Reshaping a minibinder for an Aliarcobacter butzleri protein

The target is a TonB-dependent receptor domain-containing protein from Aliarcobacter butzleri.

Target sequence: MPGTTTQASIEAEGTTSKGFEIDINGEITDNCNLGVGYSQFEAKDADDNKINTSFSRKTFNVFSKYSWDKFSLGAGANWREKTYENGVEQESYVLVNAMAKYKIDKDLSVQLNVNNIFDEKYYTNIGFYNQVSYGDPRNFTLTMKYDF

Starting minibinder: EELLERLKKILPLFDGEFLEVLVEIVKELNKYTPESNEPIRIVRGYDGNKYSITAETDYVKATASLDKDGNLTITVLFIPKDDN

Folding the sequences together gives this model.
Amino acid sequence: MPGTTTQASIEAEGTTSKGFEIDINGEITDNCNLGVGYSQFEAKDADDNKINTSFSRKTFNVFSKYSWDKFSLGAGANWREKTYENGVEQESYVLVNAMAKYKIDKDLSVQLNVNNIFDEKYYTNIGFYNQVSYGDPRNFTLTMKYDF
Amino acid sequence: EELLERLKKILPLFDGEFLEVLVEIVKELNKYTPESNEPIRIVRGYDGNKYSITAETDYVKATASLDKDGNLTITVLFIPKDDN
């Protein structure tokens, strides 16, 4: 059965934070799983000015995995709304990821993940004095798991 | 009790033979990263269920983990040189 979750959170101390989050996860078919997530929030100080603009206020995520026999293939995308901190603007961006898994036998599997397939350049943090931190470029993870 | 006896035999290998393999993996892959001469750091962890050891640089991380159920996981993260 697919699951759906919606929630809102509020954080106090002279500020307000309002928003919502929608997550839909489930099996589309016997062999295909889909996950979709959207979140949106806004934070303001006591004077009703927007704050925390260095965090993406709107996000959208999708991931789908198709499995057959001993194989699984998956791909997904993560979109982040533009952010704004210390006079620097990070444009919106999309990160695309993929995975492949092979069950060698009932106890042993190997999985390859490729993250940021299109090698998107983006900032993860915009600090003081126009100092920025970059997000990871395209990278790979190879995982071997043995379940005894 | 049988699992405990197996863990006692595996732990010395985990800190010895597995670590040596992880370090060699990191050394080899690090040649293809932006900072191929970065010193390799060793990080150990235990959270009450899973023991892990990681050999890492900023661009390559090799981790071996063993939990109390006997599941062994080896994961290698690799960030290659920019090929532009």

All the structures and binding outcomes here come from computer prediction rather than measurement.

What happens when the binder takes Asn71Lys and Thr73Ile in its fourth strand? The mutant ranks higher than the starting design. Thr73 only grazes the target, whereas Ile73 rests against the target's Lys145, plausibly because its greasy side chain suits the hydrocarbon stem of lysine. Lys71, like the asparagine before it, just brushes the target's Tyr146 and Asp147. Either replacement could be responsible, and both are kept in the reference, the best design so far.

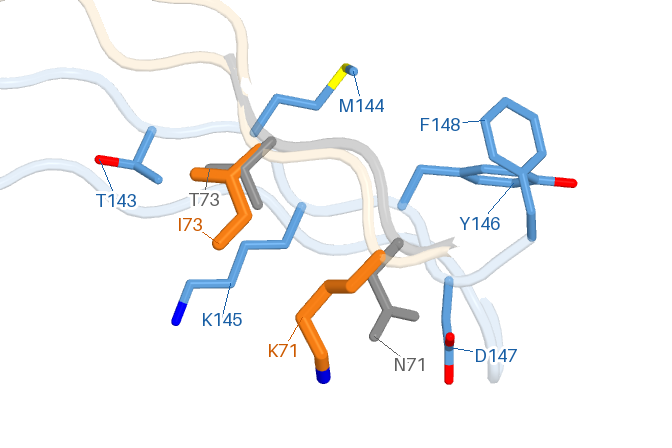
Asn71Lys and Thr73Ile near the target's Lys145, Tyr146 and Asp147, with old side chains gray, new ones orange and target residues blue. Each close-up shows one of several predicted models, with close polar atoms joined by dashes; the text counts only contacts that most of the models share.

How does the same strand respond to Ile74Gln and Phe78Asn? It ranks far lower than the reference, and the prediction cannot place the binder reliably. In the reference, Ile74 and Phe78 form backbone hydrogen bonds with the target's Met144 and Phe140, pairing strand to strand, and Ile74 also leans on the methionine. Polar amides may support this pairing less well than hydrophobic side chains.

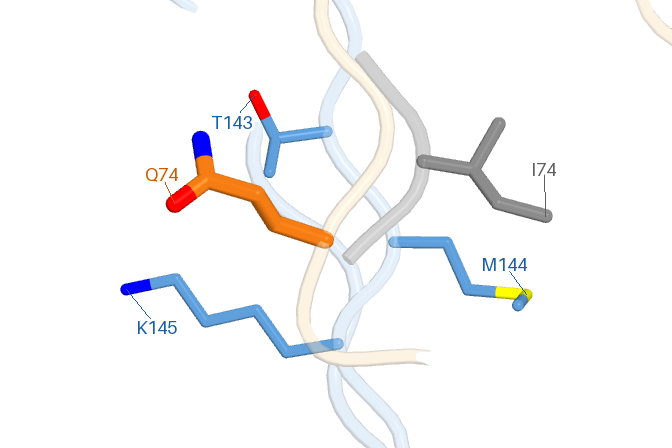
Ile74Gln laid onto the earlier design's pose, beside the target's Thr143, Met144 and Lys145.

What about trimming side chains with Ile74Val and Pro80Ala? Predicted binding is much weaker, with no trustworthy pose. Valine has less reach than isoleucine toward the target's Met144. Pro80, in the loop just beyond the strand, sits against the target's Phe140, and alanine lacks both its ring and its rigidity. Either loss could matter.

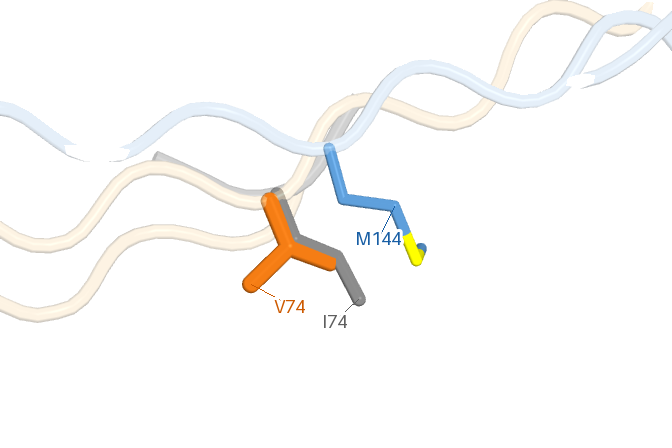
Ile74Val next to the target's Met144.

Can the aromatic ring move along the chain, through Phe78Ala and Pro80Tyr? This mutant ranks far lower, and its position on the target is uncertain. Both original residues engage the target's Phe140, Phe78 through its backbone and Pro80 through close contact. Tyrosine might seem a natural partner for phenylalanine, but it apparently cannot make up for the two side chains removed.

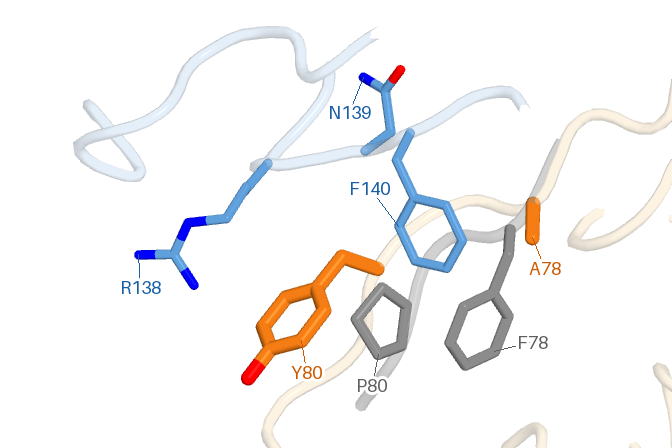
Phe78Ala and Pro80Tyr with the target's Arg138, Asn139 and Phe140.

What do Leu77Phe and Pro80Ser do together? The binder is predicted to bind far more weakly. Phe77 lies against the target's Asn139 just as leucine does, but Ser80 only skims the target's Arg138 and Phe140. Farther away, the binder's Ile10 loses touch with the target's Phe148. The contacts point toward the missing proline, though the pair cannot be separated here.

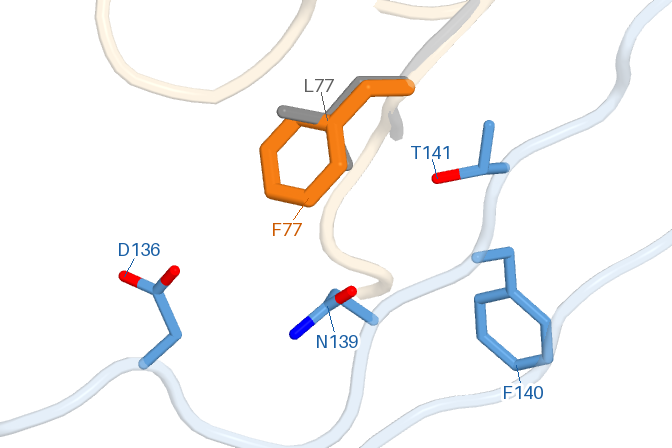
Leu77Phe among the target's Asp136, Asn139, Phe140 and Thr141.

Away from the pairing strand, what is the effect of Arg6Glu and Leu66Ala? The ranking hardly moves, and the reference stays. Arg6, in the first helix, hydrogen bonds to the backbone of the target's terminal Phe148, while Leu66, in the third strand, nestles against that residue. Neither replacement keeps a lasting contact, so these interactions seem dispensable.

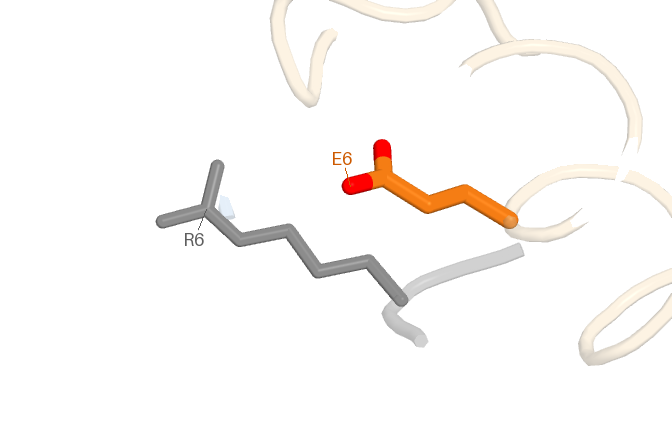
Arg6Glu, with the old binder laid onto the new pose and no target residue near enough to draw.

Where do Leu72Phe and Phe78Asn leave the design? Far lower in the ranking, without a dependable pose. In the reference, Leu72 pairs with the backbone of the target's Tyr146 and touches its Phe148. Phenylalanine keeps that position hydrophobic, while asparagine makes position 78 small and polar. Asn78 has now appeared in more than one steep drop, which casts suspicion on it.

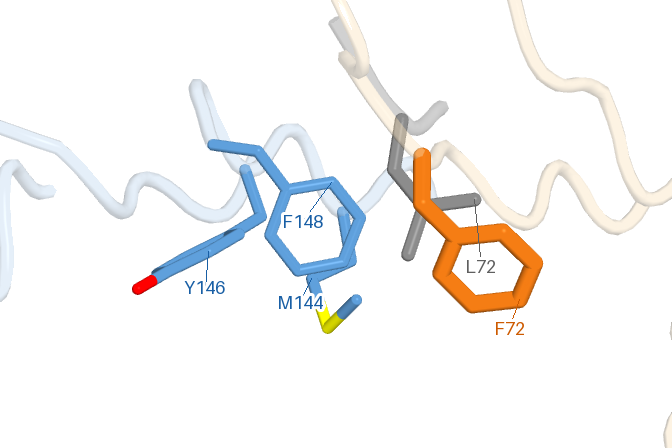
Leu72Phe laid onto the earlier design's pose, near the target's Met144, Tyr146 and Phe148.

How about Phe78Tyr with Ile79Ala? Again the mutant ranks much lower and cannot be placed with confidence. Tyrosine keeps the ring at 78 but adds a hydroxyl, and alanine removes most of the side chain that Ile79 lays across the target's Pro137 and Asn139. Lost hydrophobic contact is a reasonable explanation, although the hydroxyl may also be unwelcome.

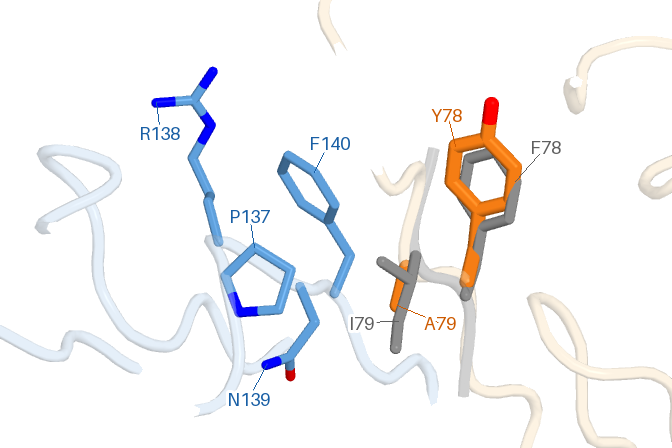
Phe78Tyr and Ile79Ala alongside the target's Pro137, Arg138, Asn139 and Phe140.

Does it matter if valines come in, as Leu66Val and Ile73Val? Predicted binding is about the same, so neither is kept. Val73 still meets the target's Lys145, which also gains a salt bridge from the binder's Asp67 and a contact from Lys71. The target's Phe148 loses its contacts with binder positions 10 and 66 and its backbone bond to Gly70, but picks up Lys9. This end of the interface seems able to rearrange at little cost.

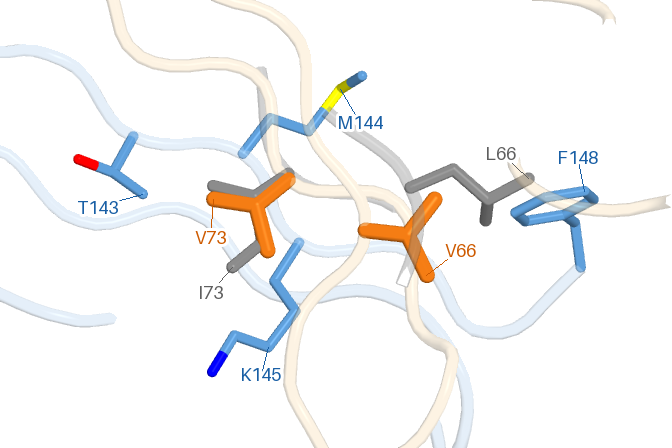
Leu66Val and Ile73Val with the target's Thr143, Lys145 and Phe148.

What follows from Lys50Glu and Ile73Thr, which restores the starting threonine? The mutant ranks about level with the reference and is set aside. Position 50, in the second strand, stays clear of the target with either charge. Thr73 now rests against the target's Lys145 as isoleucine does, so the earlier gain cannot simply be credited to Ile73.

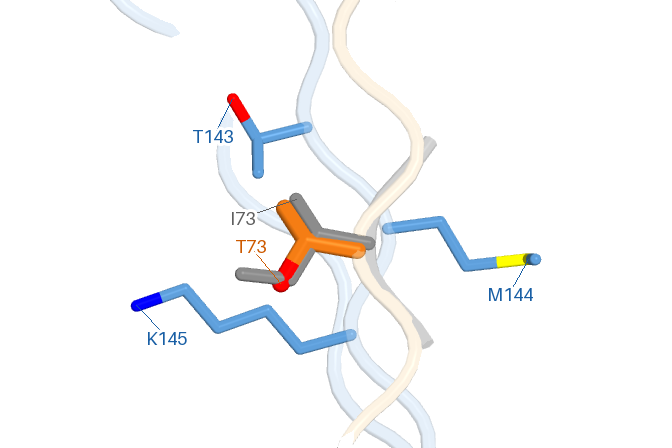
Ile73Thr beside the target's Thr143, Met144 and Lys145.

And leucine at two positions, Ile73Leu and Phe78Leu? This design is predicted to bind more weakly. Leu73 reaches the target's Thr143 as well as Lys145, and Leu78 keeps the backbone bond to the target's Phe140. However, the binder's Ile79 comes away from the target's Pro137 and Asn139. Phe78 may help seat its neighbor, although Leu73 could share the blame.

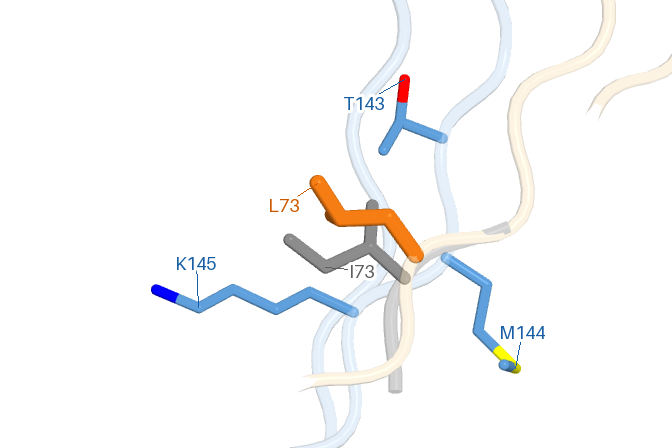
Ile73Leu facing the target's Thr143, Met144 and Lys145.

What comes of Leu72Val and Ile74Val? The mutant ranks lower. Both backbone pairings, with the target's Tyr146 and Met144, survive, and Val72 still touches the target's Phe148. What disappears is the side-chain contact between position 74 and the methionine. Valine generally suits strands, but here it appears too short.

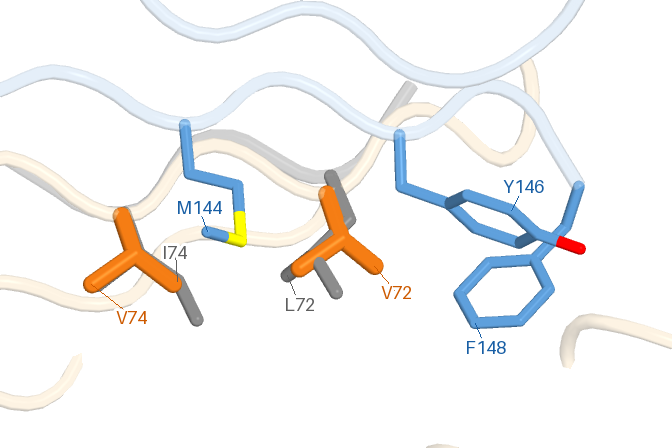
Leu72Val and Ile74Val near the target's Met144, Tyr146 and Phe148.

How does the binder fare with Thr75Ser and Leu77Phe? It is predicted to bind more tightly, and this mutant becomes the reference. Thr75 makes only glancing contact in the previous reference, whereas Ser75 sits against the target's Thr143 and hydrogen bonds to it. Phe77 offers a flat ring to the target's Asn139, the same partner leucine has. The credit is shared, but Phe77's presence here suggests that Ser80 drove the earlier drop.

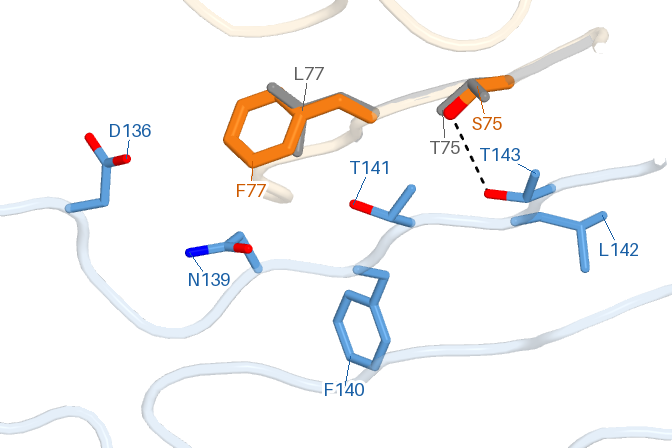
Thr75Ser and Leu77Phe along the target's Asn139, Thr141 and Thr143.

What if Val76Ile adds bulk while Phe78Ala removes it? The result ranks lower than the new reference. The backbone bonds to the target's Leu142 and Phe140 persist, though the binder's Ser75 fits less closely against the target's Thr143. These contacts explain little, but every mutant lacking Phe78 has fallen, suggesting that its ring supports the strand in some other way.

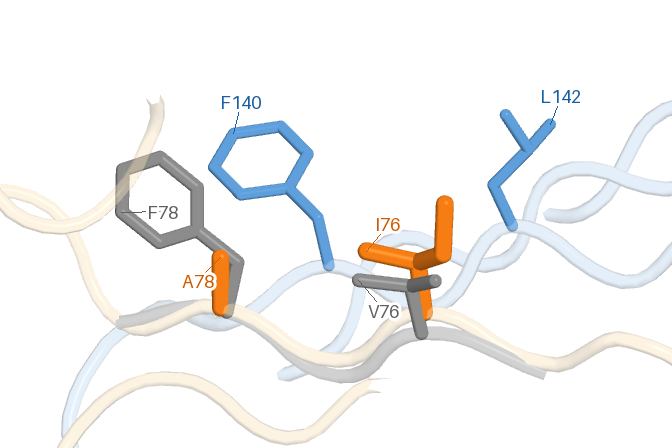
Val76Ile and Phe78Ala opposite the target's Phe140 and Leu142.

What of Leu7Glu in the first helix and Gly48Pro in a loop? The mutant ranks higher, and both replacements join the reference. Glu7 just brushes the target's Phe148, where leucine has no lasting contact, and position 48 stays off the target. The binder even loses Gly70's backbone bond to that phenylalanine and Ser75's close fit with the target's Thr143. The contacts do not explain the gain; proline may stiffen the loop, but that is a guess.

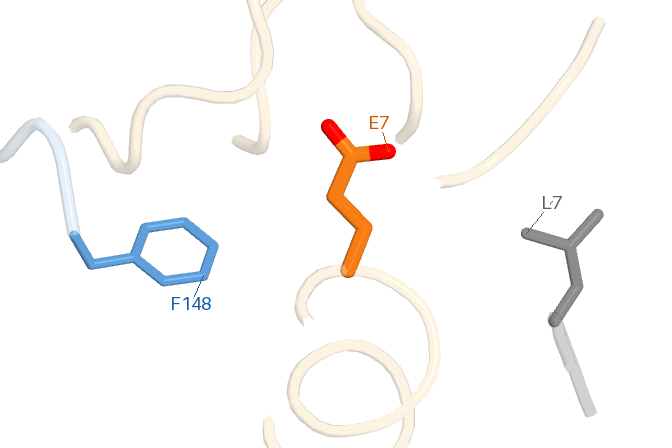
Leu7Glu near the target's Phe148, with the old binder laid onto the new pose.

How do the charge changes Arg6Glu and Ile73Arg play out? Predicted binding weakens. Glu6 only grazes the target's Phe148, which Arg6 rests against. Arg73 contacts the target's Thr143 instead of Lys145, perhaps repelled by the like charge. The binder's Ser75 draws closer to that threonine, but Ile74 loses its side-chain contact with the target's Met144. Since Glu6 was tolerated in an earlier background, Arg73 is the likelier cause.

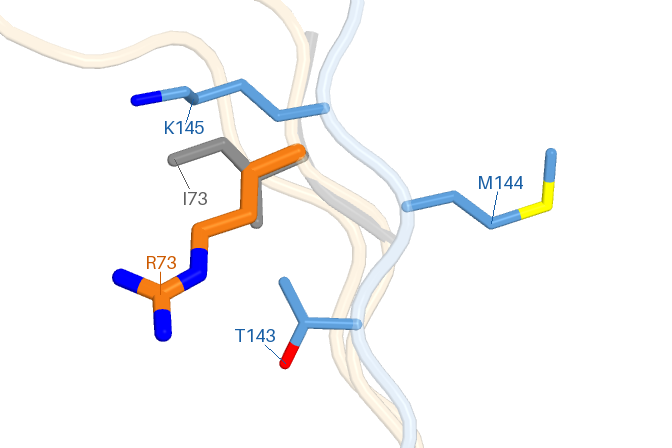
Ile73Arg by the target's Thr143, Met144 and Lys145.

Do Ser75Ala and Asp82Glu make a difference? Hardly any in the ranking, so the reference stands. Ala75 trades the hydrogen bond to the target's Thr143 for simple contact, suggesting that the hydroxyl is optional. In the binder's tail, Glu82 leaves a negative charge near the target's Asp119, just as aspartate does.

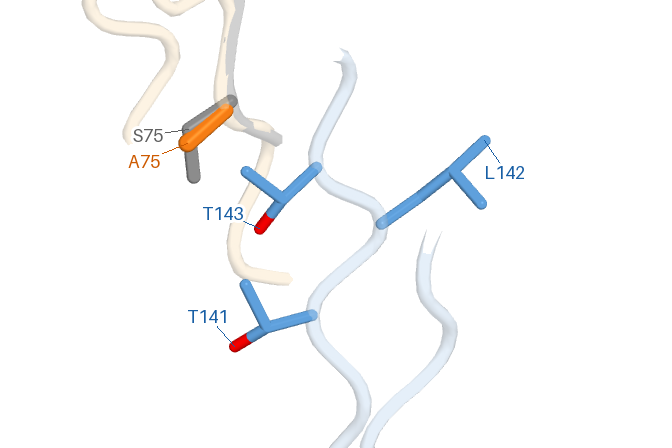
Ser75Ala across from the target's Thr141, Leu142 and Thr143.

What happens with Leu72Phe and Ile74Leu? Predicted binding is essentially unchanged, and neither is adopted. Both backbone pairings hold. Phe72 touches the target's Met144 as well as Phe148, and Leu74 keeps the methionine contact that valine loses. This patch seems to accept different large hydrophobic shapes, which further implicates Asn78 in the earlier mutant carrying Phe72.

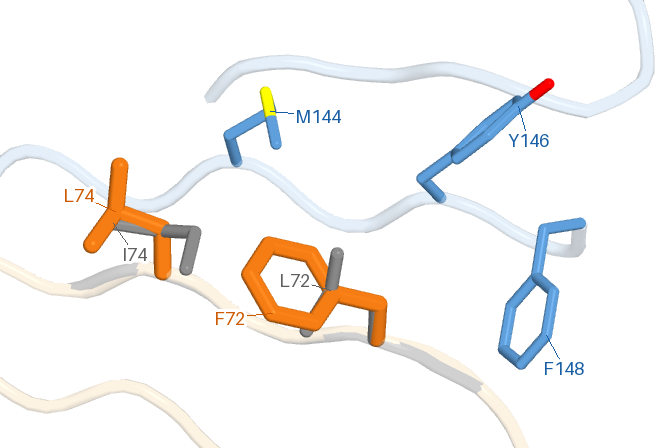
Leu72Phe and Ile74Leu against the target's Met144, Tyr146 and Phe148.

How does the strand's end take Phe78Ser and Pro80Ala? The mutant ranks far lower. Ser78 retains the backbone bond to the target's Phe140, but Ala80 leaves that residue to touch the target's Arg138 and bond to its backbone. The binder's Ser75 also swaps its hydrogen bond with the target's Thr143 for plain contact. The new backbone bond apparently cannot repay the loss of both rings.

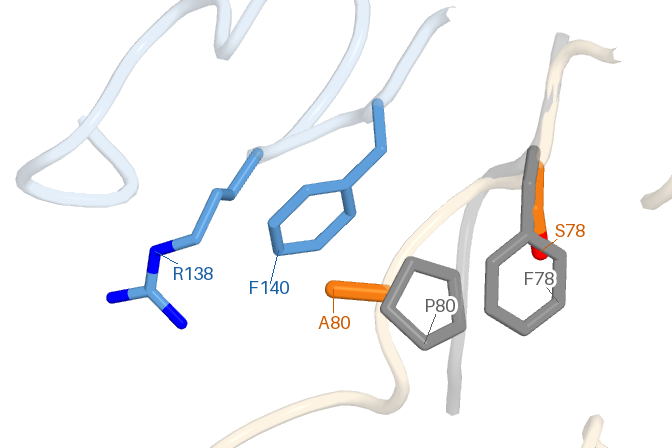
Phe78Ser and Pro80Ala with the target's Arg138 and Phe140.

The best design overall carries Leu7Glu, Gly48Pro, Asn71Lys, Thr73Ile, Thr75Ser and Leu77Phe. It ranks far higher than the start, and its interface is predicted with confidence.

Final sequence: EELLEREKKILPLFDGEFLEVLVEIVKELNKYTPESNEPIRIVRGYDPNKYSITAETDYVKATASLDKDGKLIISVFFIPKDDN

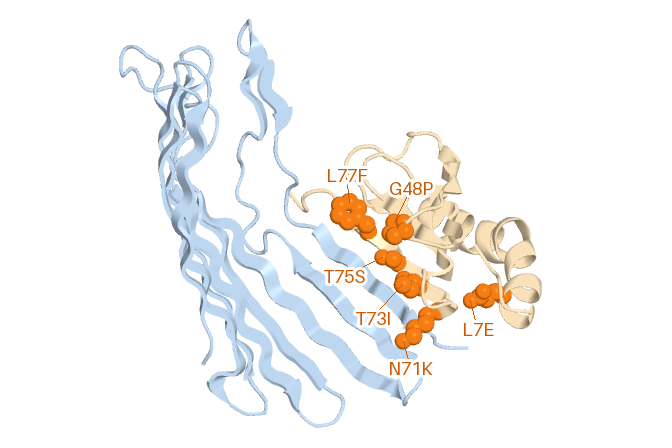
The final complex, with the target pale blue, the binder pale orange and side chains that differ from the start as orange spheres.

For this target, the predictions favor a binder strand whose positions 72, 74, 76 and 78 pair through the backbone with the target's Tyr146, Met144, Leu142 and Phe140. These positions do best when hydrophobic: leucine or phenylalanine at 72, isoleucine or leucine at 74, valine at 76 and phenylalanine at 78. Just beyond, Ile79 covers the target's Pro137 and Pro80 meets its Phe140. Every mutant altering 78, 79 or 80 ranks lower, though always alongside another replacement.

The intervening positions are more forgiving. The favored binder has Lys71 near the target's Lys145 and Asp147, an uncharged branched residue such as isoleucine, valine or threonine at 73, serine or alanine at 75, and phenylalanine at 77 over the target's Asn139. Contacts from binder positions 6, 10 and 66 to the target's Phe148 appear secondary. The predictions argue against a short or polar side chain at 74, arginine at 73, and disturbing the binder's Phe78, Ile79 and Pro80.